User: The target is the hydrogenase maturation nickel metallochaperone HypA, from unclassified Gemmatimonadota, and the binder is a nanobody. Both chains are numbered sequentially from their first residue.
Target sequence: MHELSIALEISRLAEERLGRGGLQDLVTVGLEVGNDSGVEAHNLQFCLEALLAPPFRARPLMQLVEGDALRITFLEVDDEHSDDRAA
Starting nanobody, the first current lead: QVQLVESGGGLVQAGGSLRLSCAASGYPVSLLNMGWFRQAPGKEREGVAAMNSSGSITLYADSVKGRFTISRDKGKNTVYLQMDSLKPEDTATYYCAAWTSSLGRPPEFQWGQGTQVTVSS

Backbone model:
């Protein structure tokens, strides 16, 4: 599955950037998906939603653009739940 | 608001088979992403299988690939998990989940109450 392989790579890259266990704090994966990228945005969104399902609470947020872009544009984390409540 | 009721769990010997059912009410399964998750004692809940609303994509955890099959019957508004070649490590509470995908919106998962599967050696 083309979109599944891409979703797995996105999840791997997100974890690499956030560190081991960092996906637990992840809230949003921002993405650009080009209309000429060869990726079906609905299919990619489903794959990411399934991979980031509970216990994770993250969601994909896709910007549809012209061209062949396919990239992570930002990662949003919820550090309010990890530190502020402990203090 | 969709309501999910799992059934079909039980005690089975290793190598055996079970079919889990998830009866949905209040919303058509043809408009829902559906998935099966499981949680063994002392472990975090993990994804087992999922199917998108059109039925064009199915996903499986590596640990169950080739042994488990997700399917649905739109007429009965029910999603199934056929579990073959069961192993003791498949012992868990199995949960059905449903959600919708909309670009720019977070998914809201609806969960069933779970059904117990116990695989004896």
């Amino acid at each position: 599955m083309h979109e599944l392989s891409i979703a797995l790579e996105i999840s791997r890259l997100a974890e690499e950037r956030l560190g081991r266990g960092g996906l637990q704090d992840l809230v949003t994966v921002g993405l650009e998906v080009g209309n000429d990228s060869g990726v079906e945005a609905h299919n990619l969104q489903f794959c990411l939603e399934a991979l980031l399902a509970p216990p994770f609470r993250a969601r994909p947020l896709m910007q549809l653009v012209e061209g062949d872009a396919l990239r992570i544009t930002f990662l949003e984390v919820d550090d309010e739940h990890s530190d502020d409540r402990a203090a | 608001q969709v309501q999910l009721v799992e059934s079909g769990g039980g005690l089975v010997q290793a190598g055996g088979s079970l079919r889990l059912s998830c009866a949905a009410s209040g919303y058509p399964v043809s408009l829902l992403n559906m998935g099966w998750f499981r949680q063994a004692p002392g472990k975090e809940r993990e994804g087992v299988a999922a199917m998108n609303s059109s039925g064009s994509i199915t996903l499986y955890a590596d640990s169950v690939k080739g042994r488990f099959t997700i399917s649905r019957d739109k007429g009965k508004n029910t999603v199934y998990l056929q579990m073959d070649s069961l192993k003791p490590e498949d012992t868990a509470t199995y949960y059905c989940a449903a959600w919708t995908s909309s670009l720019g919106r977070p998914p809201e998962f609806q969960w069933g109450q779970g059904t117990q599967v116990t695989v004896s050696s």
No laboratory binding measurements stand behind this discussion; structures and outcomes alike are computed. What happens with N33A/S56K/L59F, one mutation in CDR1 and two in CDR2?

Advisor: This variant is predicted to bind more weakly, so the current lead stays. In the lead, binder N33 packs against target F46, S56 only grazes N43, and L59 covers L4, F46 and C47. The variant has no reliably predicted placement, so its new contacts can't be read. One possible reason is that alanine offers F46 less surface than asparagine does, but the three mutations can't be separated.

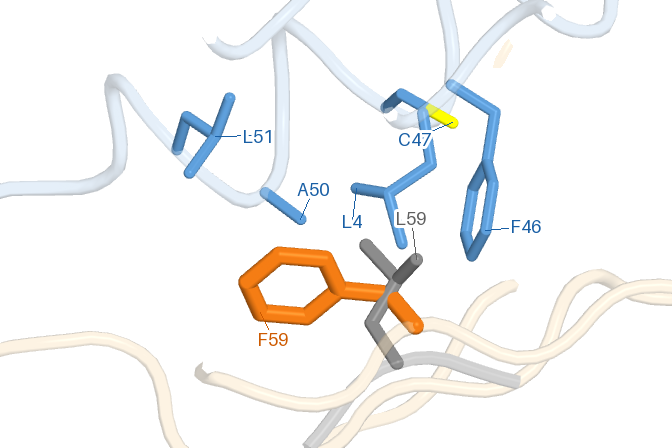
L59F in the binder, with the old side chain in gray, the new one in orange and target residues L4, F46, C47, A50 and L51 in blue. These views use one predicted model apiece and draw its polar contacts as dashes; the text goes by what most predictions agree on, which may be fewer bonds.

User: And A50L/I57L/W99H, with two mutations in CDR2 and one in CDR3?

Advisor: It underperforms in silico by a wide margin, and the lead is unchanged. Binder A50 sits on target F46, I57 reaches M1, N43 and F46, and W99 packs on F46, E49 and A50 while hydrogen-bonding to E49. The variant's pose is too uncertain to interpret. Histidine has a smaller ring than tryptophan, so lost aromatic surface may contribute, though the two leucines could matter as well.

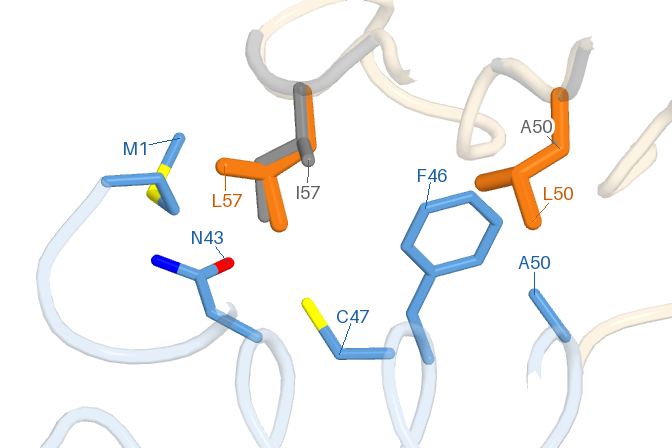
I57L and A50L in the binder, laid onto the earlier pose, near target residues M1, N43, F46, C47 and A50.

User: What does A50L/S101R/S102Y do, with one mutation in CDR2 and two neighbors in CDR3?

Advisor: Predicted affinity decreases sharply, and nothing is carried forward. In the lead, S101 hydrogen-bonds to target E49, and the backbone of S102 hydrogen-bonds to Q45. No trustworthy arrangement emerges for the variant. Arginine's positive charge should in principle suit acidic E49, so charge doesn't explain the result. All three new side chains are larger, which makes crowding a plausible cause.

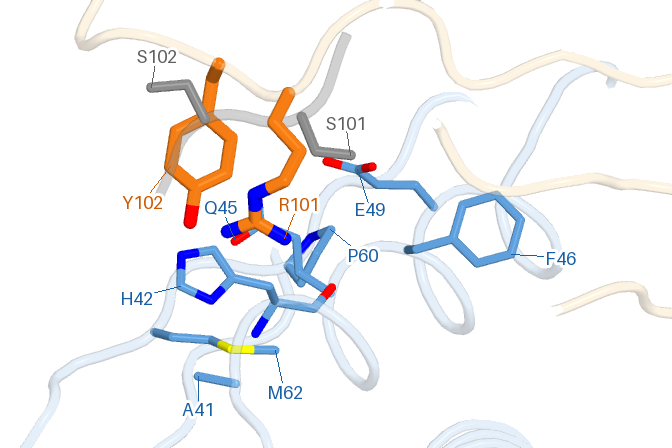
S101R and S102Y in the binder, laid onto the earlier pose, near target residues A41, H42, Q45, F46, E49, P60 and M62.

User: How about S56W/T100N/P106I, with S56 in CDR2 and the other two in CDR3?

Advisor: This variant comes out behind in the prediction, so the lead remains the starting design. S56 and T100 have only marginal contacts there, with target N43 and E49 respectively, while P106 packs on R59. The variant's placement is uncertain, and the known contacts don't explain the predicted loss.

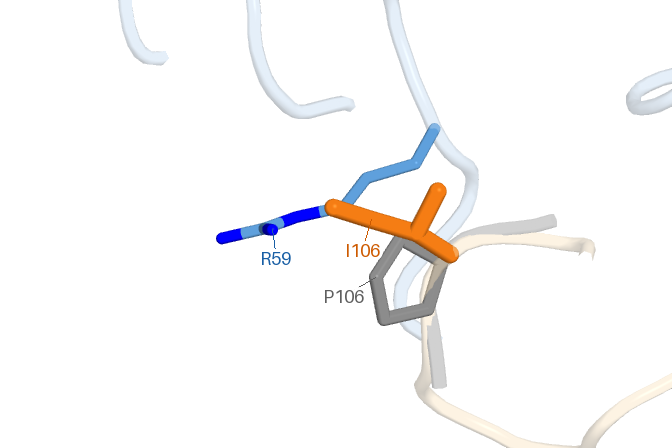
P106I in the binder, near target residue R59.

User: Now L103I/R105K/P106Y, all in CDR3?

Advisor: It is predicted to bind more tightly and becomes the current lead, so all three mutations are carried forward. I103 keeps L103's packing on target Q45, M62 and L64 and adds A41 and H42. K105 stays peripheral, as R105 was. The old P106 packed only on R59; Y106 packs on T28, R59 and L61 and hydrogen-bonds to T28. Tyrosine's aromatic ring and hydroxyl probably help, but the trial doesn't isolate them. Elsewhere, the binder's G47 gains a backbone hydrogen bond with P54 and S101 gains packing on Q45, while F109 loses its packing on P54.

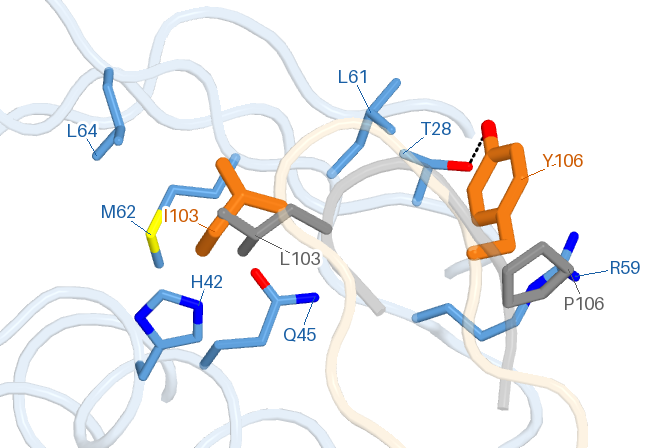
L103I and P106Y in the binder, near target residues T28, H42, Q45, R59, L61, M62 and L64.

User: On that lead, what about I103T/Y106T/F109D, again all in CDR3?

Advisor: The variant is expected to reduce affinity greatly, so I103, Y106 and F109 stay. Those residues supply the packing on the A41-to-L64 patch, the T28 contacts and the packing on A53. With the replacements, the model finds no dependable pose. Aspartate puts a charge where a nonpolar ring met an alanine, a likely part of the problem, alongside two smaller threonines.

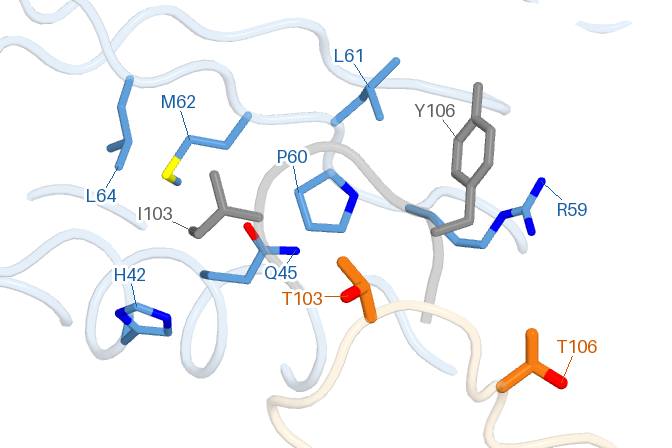
I103T and Y106T in the binder, laid onto the earlier pose, near target residues H42, Q45, R59, P60, L61, M62 and L64.

User: Does N33R/N52L/L59F, spread over CDR1 and CDR2, change the picture?

Advisor: It does far worse than the current lead in the prediction, which therefore stands. The binder also settles in a different pose. In the lead, N33, N52 and L59 all pack on target F46; in the variant, none of them does. R33 hydrogen-bonds to the backbone of A50, A53 and P54, L52 packs on A53 and P54, and F59 moves to E49, A50 and A53. The new hydrogen bonds apparently don't make up for leaving F46, a large nonpolar surface.

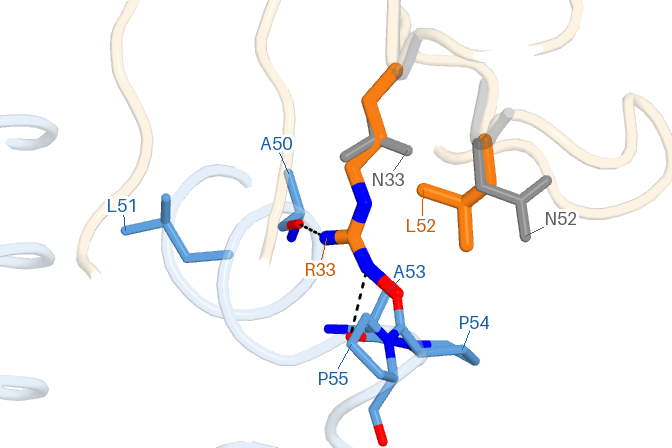
N33R and N52L in the binder, with the old binder laid onto the new pose, near target residues A50, L51, A53, P54 and P55.

User: And I57E/G104P/F109W, with one mutation in CDR2 and two in CDR3?

Advisor: Predicted affinity drops by a large amount, and the lead is kept. Its I57 packs on target M1, N43, F46 and C47, G104 shares a backbone hydrogen bond with M62, and F109 packs on A53. The variant yields no pose worth reading. A charged glutamate suits the nonpolar surface of M1 and F46 poorly, which may be one cause. F109W can't be judged in this company.

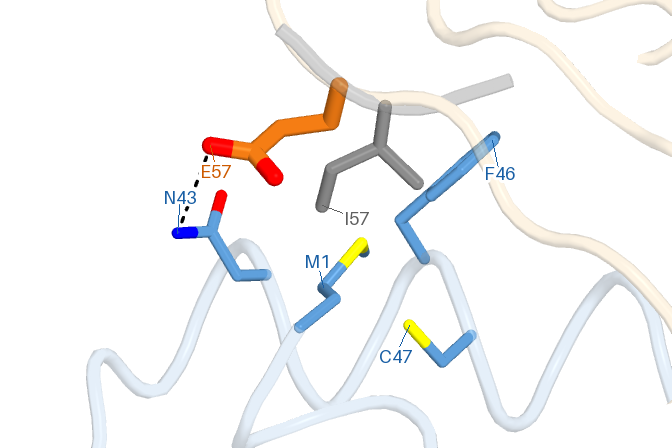
I57E in the binder, near target residues M1, N43, F46 and C47.

User: What about S102R/G104K/Y106L in CDR3?

Advisor: This one is predicted to bind much more weakly, so none of it is kept. R102 does gain backbone hydrogen bonds to target Q45 and E49. However, K104 loses the backbone bond with M62, and L106 keeps only the packing on R59. Leucine has no hydroxyl to replace tyrosine's hydrogen bond to T28, a likely contributor. The G47 bond with P54 and I103's packing on A41 disappear too.

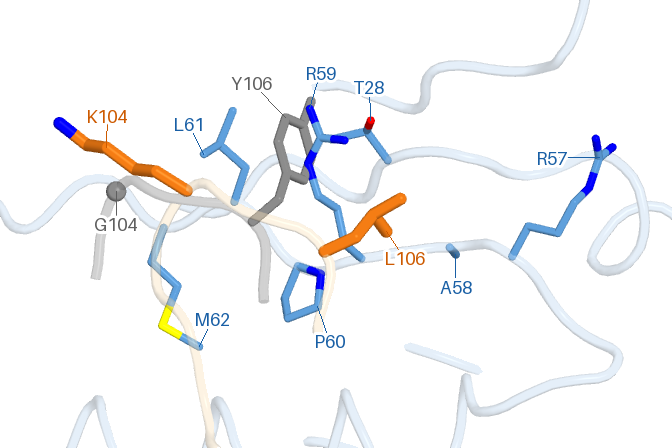
Y106L and G104K in the binder, near target residues T28, R57, A58, R59, P60, L61 and M62.

User: Then G104T/K105R/Y106P, where position 106 returns to its original proline?

Advisor: It underperforms the current lead in silico, which remains in place. T104 and R105 only skim target R59, and G104's backbone bond with M62 is gone. P106 packs on R59 alone, as in the starting design. Losing tyrosine's ring and hydroxyl plausibly costs contacts with T28 and L61. F109 regains P54, but G47's bond with P54 goes, as does packing by S101 on Q45 and I103 on A41.

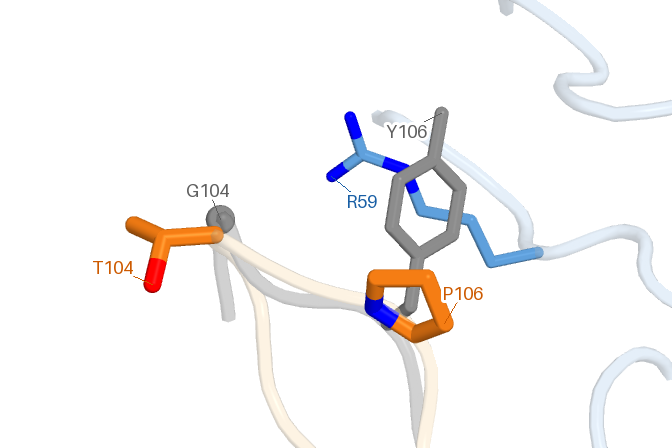
Y106P and G104T in the binder, with the old binder laid onto the new pose, near target residue R59.

User: Does a large ring at 104 behave differently, in G104F/K105R/Y106L?

Advisor: The prediction again places the variant behind, and the lead doesn't change. F104 is bulky but merely brushes target R59, and the backbone bond with M62 is lost. R105 is equally marginal. L106 packs on A58 and R59 without the hydrogen bond to T28, consistent with leucine being unable to replace tyrosine's polar group. W99 also loses its packing on E49.

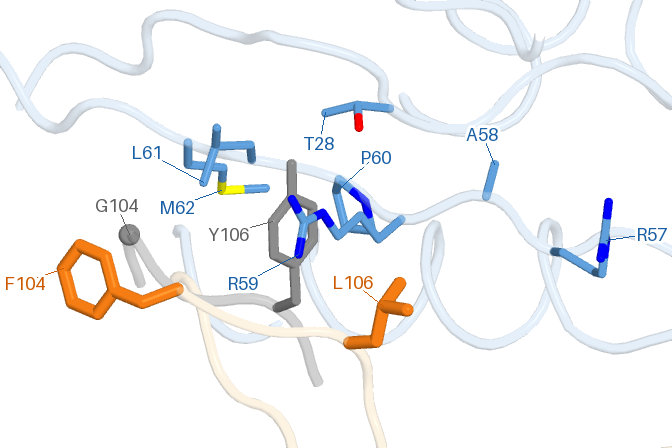
Y106L and G104F in the binder, near target residues T28, R57, A58, R59, P60, L61 and M62.

User: How does A50G/I57P/F109L fare, with two mutations in CDR2 and one in CDR3?

Advisor: Far worse than the current lead, according to the prediction, so A50, I57 and F109 remain. They pack on target F46, on the M1/N43/F46/C47 patch and on A53, respectively. The variant has no well-defined predicted pose. Glycine has no side chain to offer F46, and leucine removes an aromatic ring at 109; either may contribute.

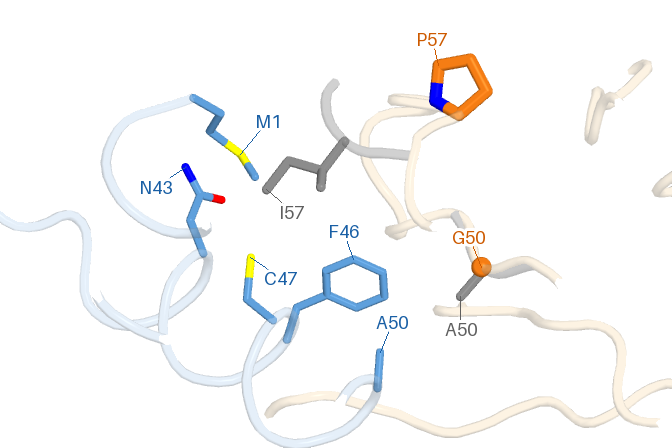
I57P and A50G in the binder, laid onto the earlier pose, near target residues M1, N43, F46, C47 and A50.

User: And I57V/S101N/Y106W, which touches CDR2 and CDR3?

Advisor: Predicted affinity is about level with the current lead, so the variant doesn't replace it. The pose, though, is different: V57 packs on target P54, N101 on F56 and W106 on R12. The original contacts with F46, E49 and T28 at these positions are gone. Since the binder has shifted, this result says little about how each side chain would suit the original site.

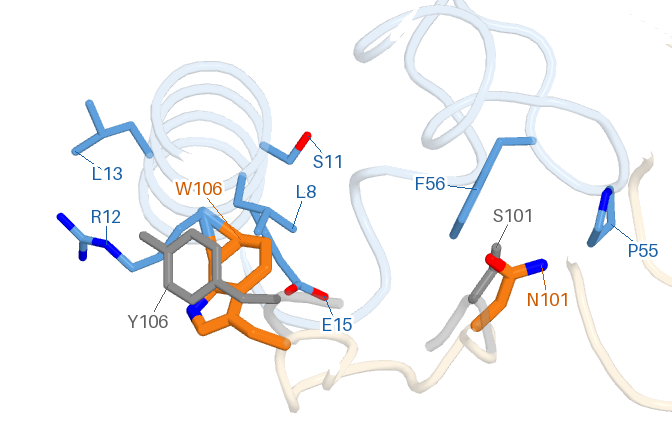
Y106W and S101N in the binder, with the old binder laid onto the new pose, near target residues L8, S11, R12, L13, E15, P55 and F56.

User: What of N33D/L59Y/Y106F, with one mutation in each CDR?

Advisor: It is expected to weaken binding severely, and the lead holds. D33 still packs on target F46 but brings a negative charge close to acidic E49, so repulsion is a likely factor. Y59 swaps L4 and F46 for A50 and L51. F106 keeps the packing on T28, R59 and L61 but loses the hydrogen bond to T28.

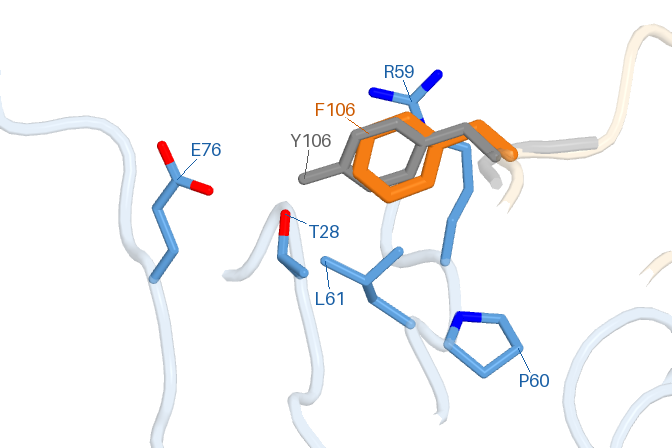
Y106F in the binder, near target residues T28, R59, P60, L61 and E76.

User: I103L/K105A/Y106P restores the original residues at 103 and 106. What does that do?

Advisor: The variant comes out behind, so I103, K105 and Y106 stay in the lead. L103 packs only on target H42 and Q45, losing A41, M62 and L64. A105 remains marginal, and P106 is back to R59 alone. The smaller, less polar proline probably gives up useful contacts, as in the earlier Y106P variant, though each time other mutations came with it.

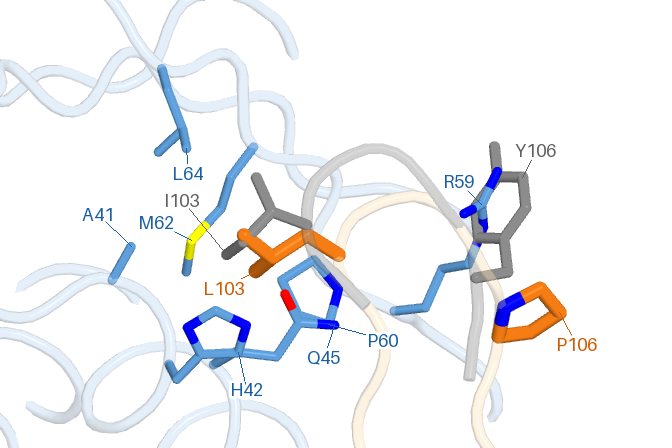
I103L and Y106P in the binder, near target residues A41, H42, Q45, R59, P60, M62 and L64.

User: And I57F/L59I/F109W, with two mutations in CDR2 and one in CDR3?

Advisor: This variant outperforms the current lead in silico by a wide margin and replaces it, with all three mutations carried forward. F57 packs on target N43, F46 and C47, giving up M1. I59 covers L4, F46 and C47, and W109 extends from A53 to E49 and P54. The added aromatic surface at 57 and 109 is a reasonable explanation, but the mutations aren't separated. Y106 now hydrogen-bonds to the backbone of V27 instead of to T28, and G104's backbone bonds to R59. G47's bond with P54, S101's packing on Q45 and I103's packing on A41 are lost.

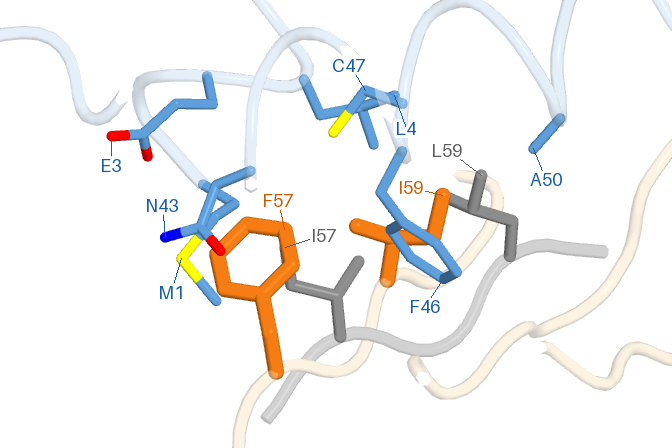
I57F and L59I in the binder, near target residues M1, E3, L4, N43, F46, C47 and A50.

User: Which design is the overall best?

Advisor: That last variant is. It combines L103I/R105K/P106Y with I57F/L59I/F109W and is predicted to bind far more tightly than the starting design. Whether it really binds is unknown.
Final nanobody: QVQLVESGGGLVQAGGSLRLSCAASGYPVSLLNMGWFRQAPGKEREGVAAMNSSGSFTIYADSVKGRFTISRDKGKNTVYLQMDSLKPEDTATYYCAAWTSSIGKYPEWQWGQGTQVTVSS

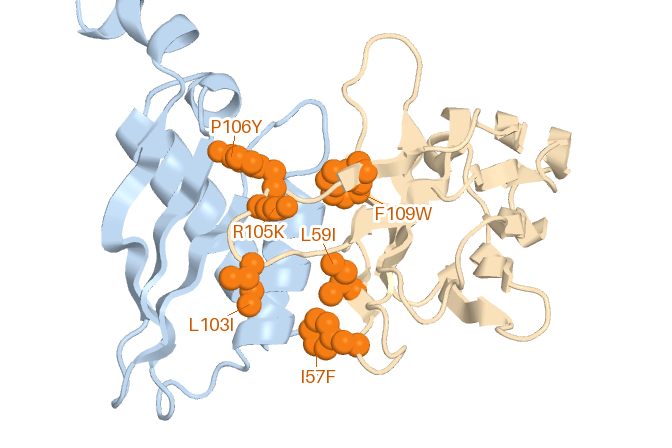
The whole final complex, with the target in pale blue, the binder in pale orange and the side chains that differ from the start as orange spheres.

User: So what does this target want from a binder?

Advisor: The predictions favor a nonpolar, partly aromatic surface built around target F46. Binder N33, A50, N52, F57, I59 and W99 all pack there. At 57, phenylalanine belongs to the best design, while leucine, glutamate and proline appear only in losing variants. At 59, isoleucine or leucine looks safer than phenylalanine or tyrosine. Small alanine is favored at 50 over leucine or glycine, and asparagine at 33 over alanine, arginine or aspartate.

Near target E49, the predictions favor keeping W99 and S101, which both hydrogen-bond to it, and avoiding added negative charge. At 106, tyrosine combines packing along the V27-to-R59 stretch with a hydrogen bond; proline, leucine, threonine and phenylalanine all sit in losing variants. Glycine is the safer choice at 104, where every replacement tried accompanies a predicted loss. At 109, a large aromatic ring suits A53 and P54, beside framework F37 and W111, whereas aspartate and leucine fare badly. Tryptophan there appears in both a losing variant and the best one, so its partners matter.

Most of these mutations were tried in groups, so each preference is a lead to test singly, not a settled rule.